# Side-chain replacements in a nanobody against a glutamine amidotransferase domain-containing protein

The target was a glutamine amidotransferase domain-containing protein.

Target sequence: MKVDTILVFDFGGQYCHLIARRVRENHVYSEIVPYDTTTEEIVRLKEKFNIKGIILSGGPLEVYAESSPKLDKKILDLGIPILGIS

Starting nanobody, numbered sequentially along the chain: QVQLQESGGGLVQAGGSLRLSCTTSGFTSILVVISWFRQAPGEEREFVGEILAILDMTRYADSVKGRFTISRDNAKNTFYLQMNSLKTEDTAVYYCARLKNLNAHTSDPSAYDPWGQGTQVTVSS

In silico complex, binder last:
């Protein structure tokens, strides 16, 4: 049985680690992944983990919005709940 | 299926406090957002606040910030709305509801399903 997992997308800074820690404190496994993780990489992770959610964590680059990372929008089609936290 | 039921409403004097409960059942997802809304007669439903359960992260409408607090008790499958420093304009039917699409991340009532039946809060002067 694959372990229930929440992925935390790292858009920079220390907030993604705090979010992952809070998820683990609620007894759910959590993996921090790079902000540019592709849909194919997530599909591969699903072979090992029961991915129950994705949290998008904002980063320290707020001042430079044109250089802000972009989410691979195909991820929205995976049927995995996605929550953005600013 | 997924059900929510509010309780704890009643009559309270201005300046007083009241705690509402939202008892939940049938949730299958670990990413759950519960929001409180309120509706006065003749008004649209107004967002009060939300909690992202697994992180205990909350957000509030400006009209209630500092006075209202949302919390949860996982052992009881219950969410709470603690209302302090109540004003007559807080008089409304209060609802809890689940955000059905987390991608929406909105205070729009149409983004929520299911809803509780509502509980009346009346604040007298």
């Amino acid at each position: 049985m694959k372990v229930d997992t929440i992925l935390v997308f790292d858009f920079g800074g220390q907030y993604c680690h705090l979010i992952a820690r809070r998820v683990r404190e609620n007894h759910v496994y959590s993996e921090i992944v790079p902000y540019d993780t592709t849909t194919e990489e997530i599909v591969r992770l699903k072979e090992k983990f029961n991915i129950k959610g994705i949290i998008l964590s904002g980063g320290p680059l707020e001042v430079y919005a044109e250089s802000s990372p972009k989410l691979d929008k195909k991820i929205l089609d995976l049927g995995i709940p996605i929550l953005g936290i600013s | 299926q997924v059900q929510l039921q509010e309780s704890g409403g009643g009559l309270v004097q201005a300046g007083g406090s009241l705690r509402l409960s939202c008892t939940t059942s049938g949730f299958t997802s670990i990413l759950v957002v519960i929001s409180w809304f309120r509706q006065a007669p003749g008004e649209e439903r107004e967002f009060v606040g939300e909690i992202l359960a697994i992180l205990d992260m909350t957000r509030y409408a400006d009209s209630v910030k500092g006075r209202f607090t949302i919390s949860r008790d996982n052992a009881k499958n219950t969410f709470y709305l603690q209302m302090n420093s109540l004003k007559t304009e807080d008089t409304a039917v209060y609802y809890c509801a689940r955000l059905k699409n987390l991608n929406a991340h909105t205070s729009d009532p149409s983004a929520y399903d299911p809803w509780g039946q509502g509980t009346q809060v009346t604040v007298s002067s």

Every structure and effect on binding described here was computed, not measured.

Trial 1. Replacing L with I at position 52, in the nanobody's CDR2 loop, was predicted to improve binding greatly. Leucine had rested against target L83, whereas isoleucine reached both L83 and I85, and binder D56 gained a hydrogen bond to target N26. Branching closer to the backbone probably suited this greasy stretch of target strand. The variant became the working design.

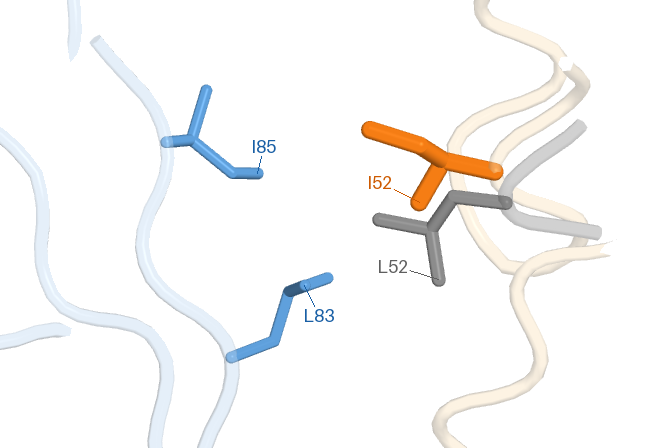
L to I at position 52, with the old side chain in gray, the new one in orange, and target L83 and I85 in blue. These views use one predicted model apiece and draw its polar contacts as dashes; some don't hold up in repeat predictions, and the text doesn't count them.

Trial 2. L to H at position 55, also in CDR2, ranked far worse than the working design. Leucine had packed against I19 and R22 on a target helix, but with histidine the nanobody could not be placed reliably. A polar ring was presumably a poor match for I19 and the hydrocarbon stem of R22.

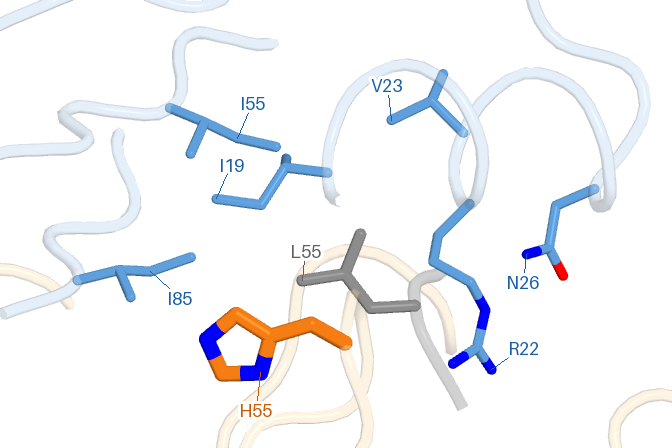
L to H at position 55, among target I19, R22, V23 and N26.

Trial 3. With L to N at position 55, the modelled interface deteriorated sharply. No trustworthy arrangement of the complex emerged. Asparagine is close to leucine in size and shape but ends in a polar amide, suggesting that the contact with the helix depended on hydrophobic character as well as fit.

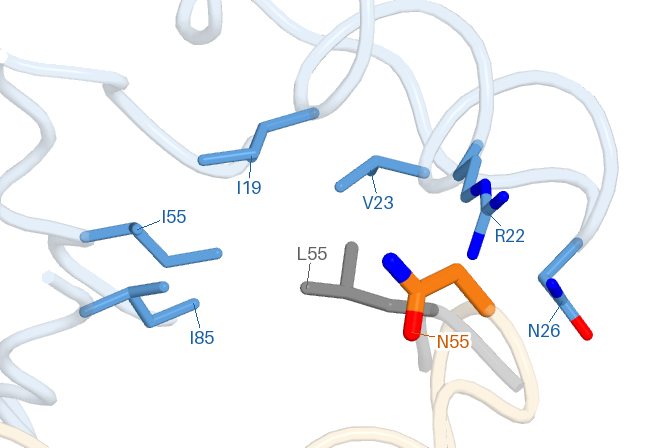
L to N at position 55, overlaid on the earlier pose beside target I19, R22 and V23.

Trial 4. I to E at position 54 in CDR2, together with A to D at position 104 in CDR3, was predicted to be highly damaging. Binder I54 had touched target V23 and V28 and made a backbone hydrogen bond to N26, while binder A104 lay against target G84. The variant's placement was uncertain. Burying a charge at either site could be costly, and the two effects could not be separated.

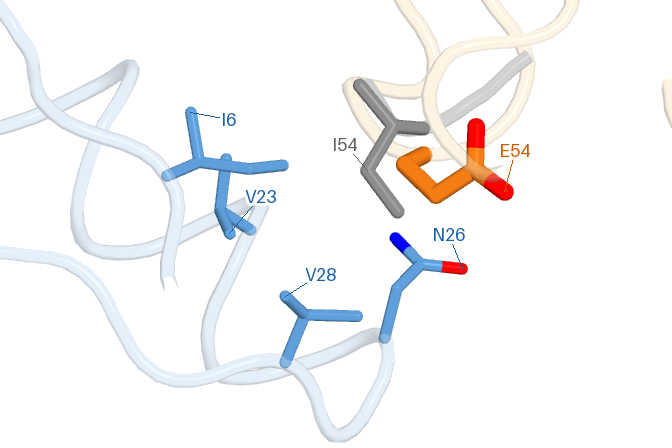
I to E at position 54, with target I6, V23, N26 and V28.

Trial 5. L to T at position 102, in CDR3, ranked about the same. Leucine had packed against target I82 and shared a backbone hydrogen bond with it, whereas threonine only grazed that residue. The contacts did not explain why this loss cost so little. The working design kept L102.

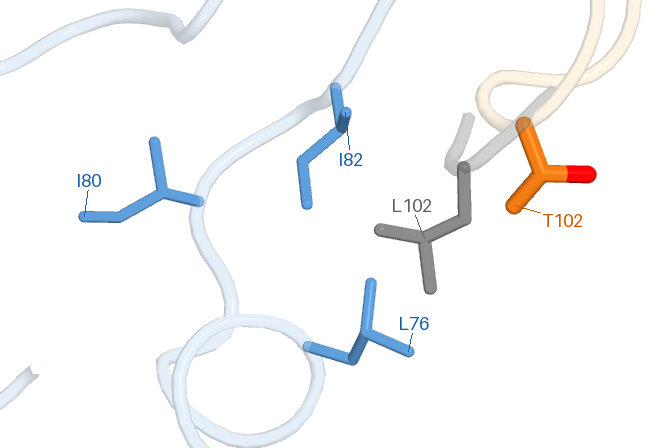
L to T at position 102, near target L76, I80 and I82.

Trial 6. The variant with I to Y at position 52 was expected to be a weaker binder. Tyrosine met target L83 and I85 just as isoleucine had, so the contacts alone gave no reason. Its large, hydroxyl-tipped ring may have fitted the strand less comfortably than a compact aliphatic group.

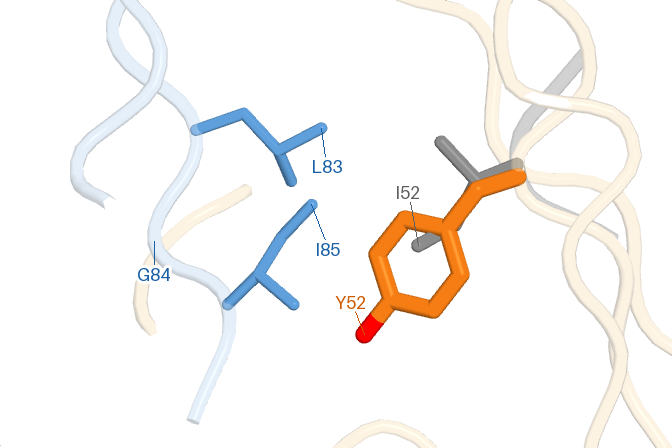
I to Y at position 52, beside target L83, G84 and I85.

Trial 7. I to V at position 54 was predicted to impair binding. The backbone hydrogen bond to target N26 survived, but the side chain now leaned on target I6 instead of V23 and V28. Being one carbon smaller, valine probably filled this hydrophobic space less completely.

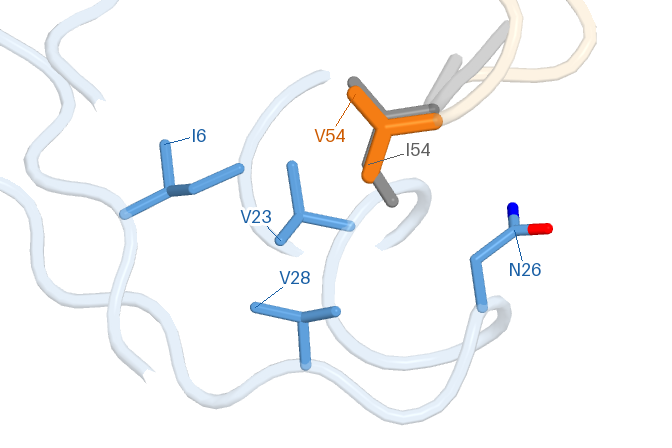
I to V at position 54, among target I6, V23, N26 and V28.

Trial 8. I to L at position 30, in CDR1, was predicted to be tolerated, with essentially no change in rank. Both isomers sat against target I6, V28 and K52, so this patch seemed indifferent to where the side chain branched. I30 stayed in the working design.

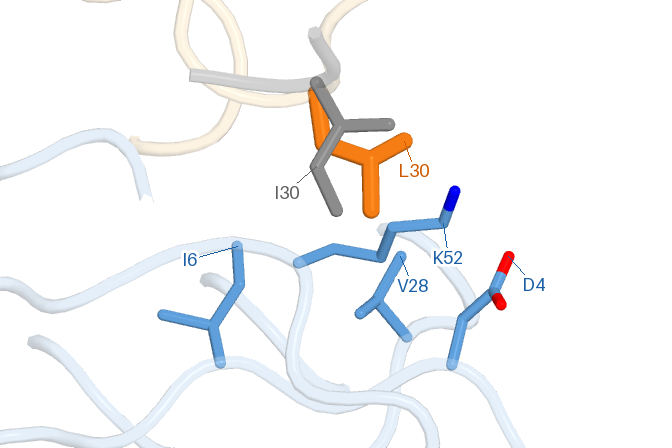
I to L at position 30, with target D4, I6, V28 and K52.

Trial 9. L to W at position 55 ranked much worse. Tryptophan kept the contacts with target I19 and R22 and extended to L83 and I85, but the nanobody shifted. Target R22 gained a salt bridge with binder D56 and a backbone hydrogen bond with binder I54, while binder I30 picked up target N26. In exchange, binder I30, I52 and I54 lost their packing against target K52, L83 and V23, respectively. The bulky ring apparently displaced its neighbours, at a cost the new contacts did not repay.

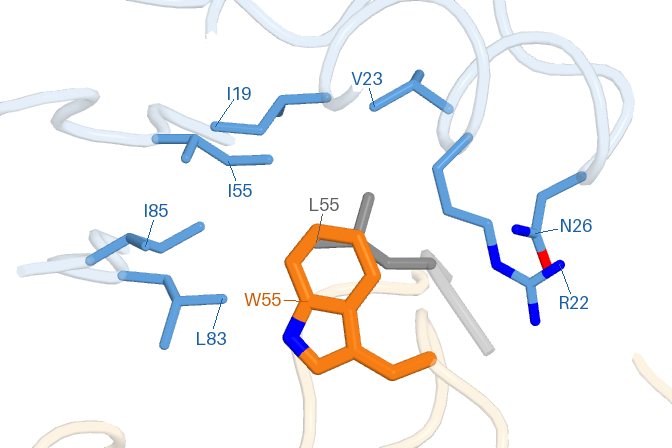
L to W at position 55, with target I19, R22, L83 and I85.

Trial 10. For L to R at position 55, the prediction was a severe loss of binding. Leucine's packing against the target helix gave way to a complex with no dependable geometry. Arginine would bring a long, charged side chain to hydrophobic I19, and might also be repelled by target R22.

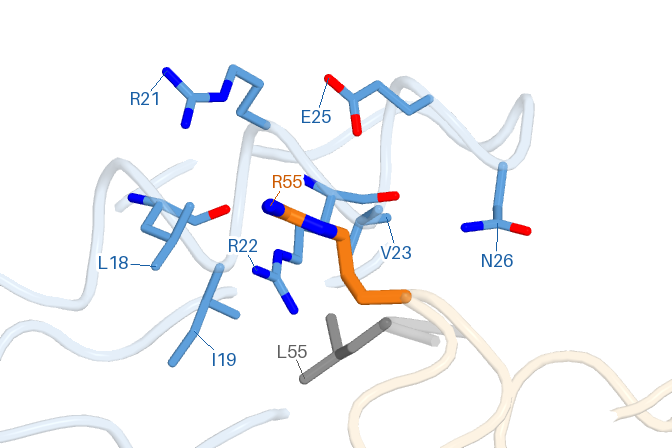
L to R at position 55, overlaid on the earlier pose near target I19, R21, R22 and E25.

Trial 11. The modelled interface deteriorated greatly with I to F at position 54. Phenylalanine retained target V23 and the backbone hydrogen bond to N26, and traded target V28 for target I55. Binder L102 gained contact with target P81, but binder D56 lost its hydrogen bond to N26. The ring may have been too large to fit without disturbing the loop.

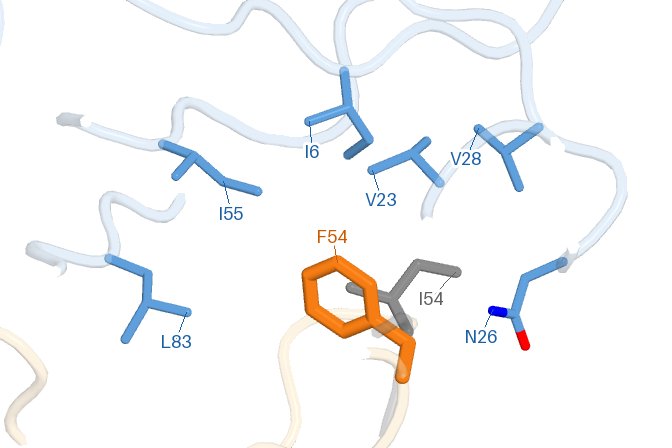
I to F at position 54, among target V23, N26, V28 and I55.

Trial 12. L to D at position 55 was expected to give a far weaker binder. The prediction did not settle on a credible binding mode. Although aspartate could in principle pair with target R22, losing leucine's nonpolar packing and stripping water from a charge probably outweighed any attraction. The working design still differed from the start only at position 52.

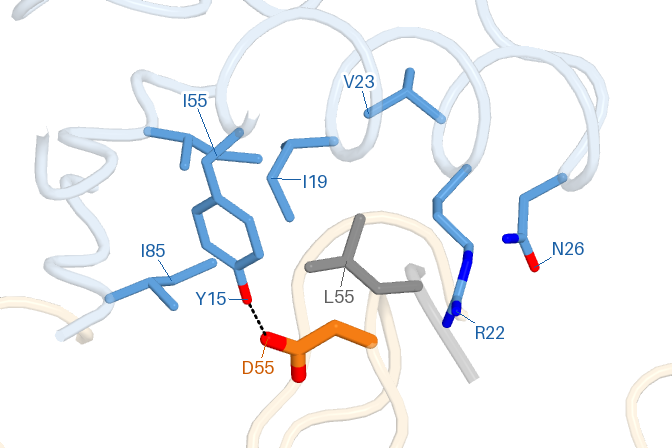
L to D at position 55, near target Y15, I19, R22 and V23.

Trial 13. S to N at position 29 in CDR1, combined with N to L at position 103 in CDR3, ranked better. Position 29 touched target P81 before and after. Position 103 exchanged a backbone hydrogen bond with target G84 for packing against I82, and binder L102 took over the bond to G84. Elsewhere, binder L55 gained target I55, while binder L31 lost target I6. The new hydrophobic contact at 103 was a plausible cause, but neither replacement was tested alone. Both entered the working design.

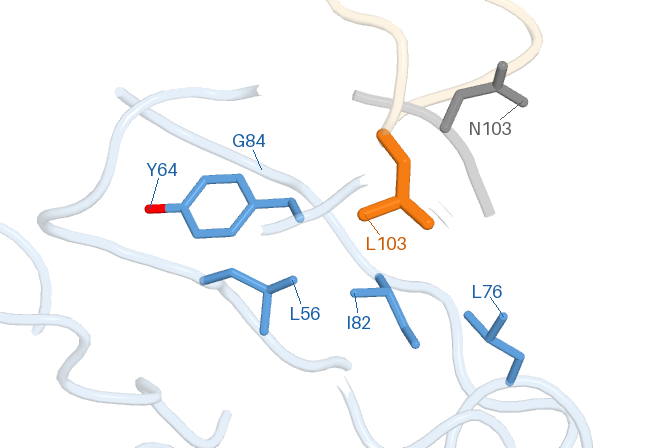
N to L at position 103, with target L56, L76, I82 and G84.

Trial 14. N to D at position 29 left predicted binding about where it was. Aspartate gave up target P81 and found no consistent partner. Binder L31 regained target I6, and binder L102 lost its packing against target I82. Position 29 appeared to contribute little, which may be why a charge was acceptable there. N29 was retained.

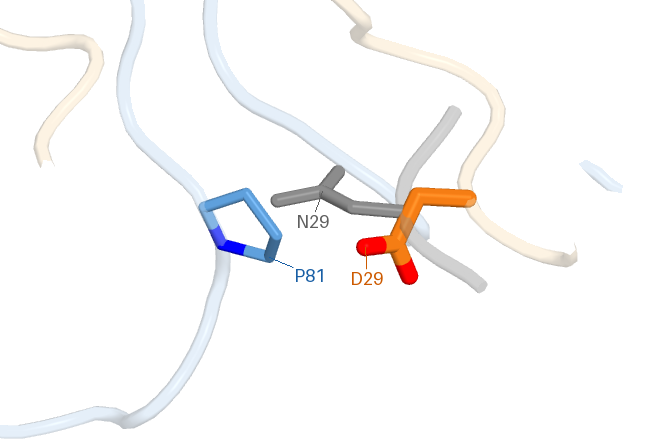
N to D at position 29, beside target P81.

Trial 15. I to E at position 54 plus L to S at position 55 was predicted to impair binding severely. In the working design, I54 lay against target V23 and N26, and L55 against target I19 and I55, with backbone hydrogen bonds to N26 and R22, respectively. The variant had no reliable position on the target. Removing both hydrophobic side chains likely left CDR2 without its anchor, though the share of each was unknown.

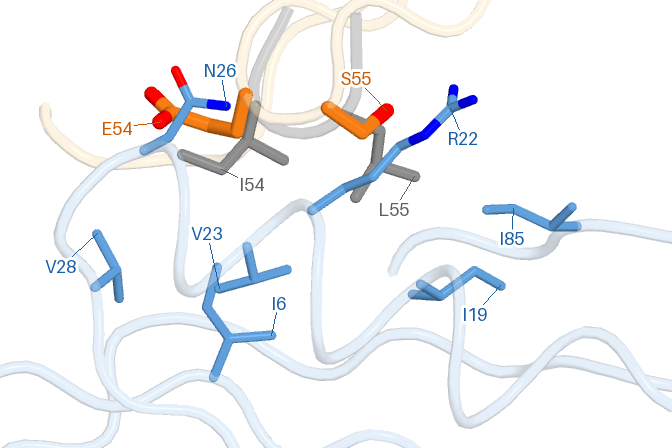
I to E at position 54 and L to S at position 55, overlaid on the earlier pose with target I19, R22, V23 and N26.

Trial 16. With H to L at position 105, in CDR3, the modelled interface improved. Histidine had only brushed target L61 and G84, whereas leucine settled against L83. Binder L102 lost its packing against target I82, but covering the hydrophobic strand with leucine seemed to be worth more. This replacement was kept.

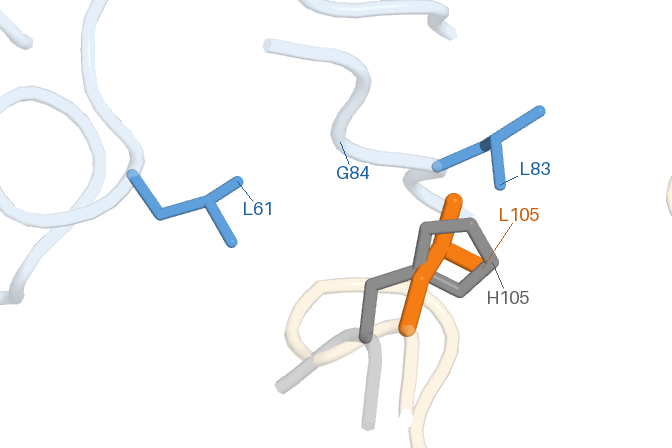
H to L at position 105, with target L61, L83 and G84.

The best design overall carried L to I at position 52, S to N at position 29, N to L at position 103 and H to L at position 105. It ranked far better than the start, and its interface was predicted with confidence.

Final sequence: QVQLQESGGGLVQAGGSLRLSCTTSGFTNILVVISWFRQAPGEEREFVGEIIAILDMTRYADSVKGRFTISRDNAKNTFYLQMNSLKTEDTAVYYCARLKNLLALTSDPSAYDPWGQGTQVTVSS

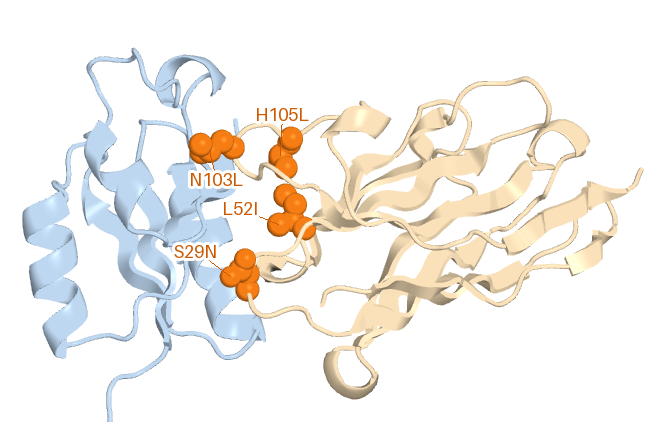
The whole final complex, with the target in pale blue, the binder in pale orange and the side chains that differ from the start as orange spheres.

Against this target, the predictions favored medium-sized aliphatic side chains, above all in CDR2. Binder position 55, facing target I19, R22 and I55, did best with leucine, and every polar, charged or bulky alternative tried ranked far worse. Position 54, by target V23 and N26, preferred isoleucine to both smaller valine and larger phenylalanine. Position 52, on target I85, preferred isoleucine to leucine or tyrosine. Around this core, target N26 made hydrogen bonds with the binder's I54 backbone, D56 and framework R72.

In CDR3, the favored design laid leucines 102, 103 and 105 along target I82 and L83, with a backbone hydrogen bond to G84, although threonine had been tolerated at 102. In CDR1, I30 and L31 added hydrophobic packing, with leucine equally acceptable at 30 and aspartate at 29. The predictions argued against aromatic rings at 52, 54 and 55, against polar or charged groups at 55, and probably against a charge at 54, which was only tried alongside other replacements.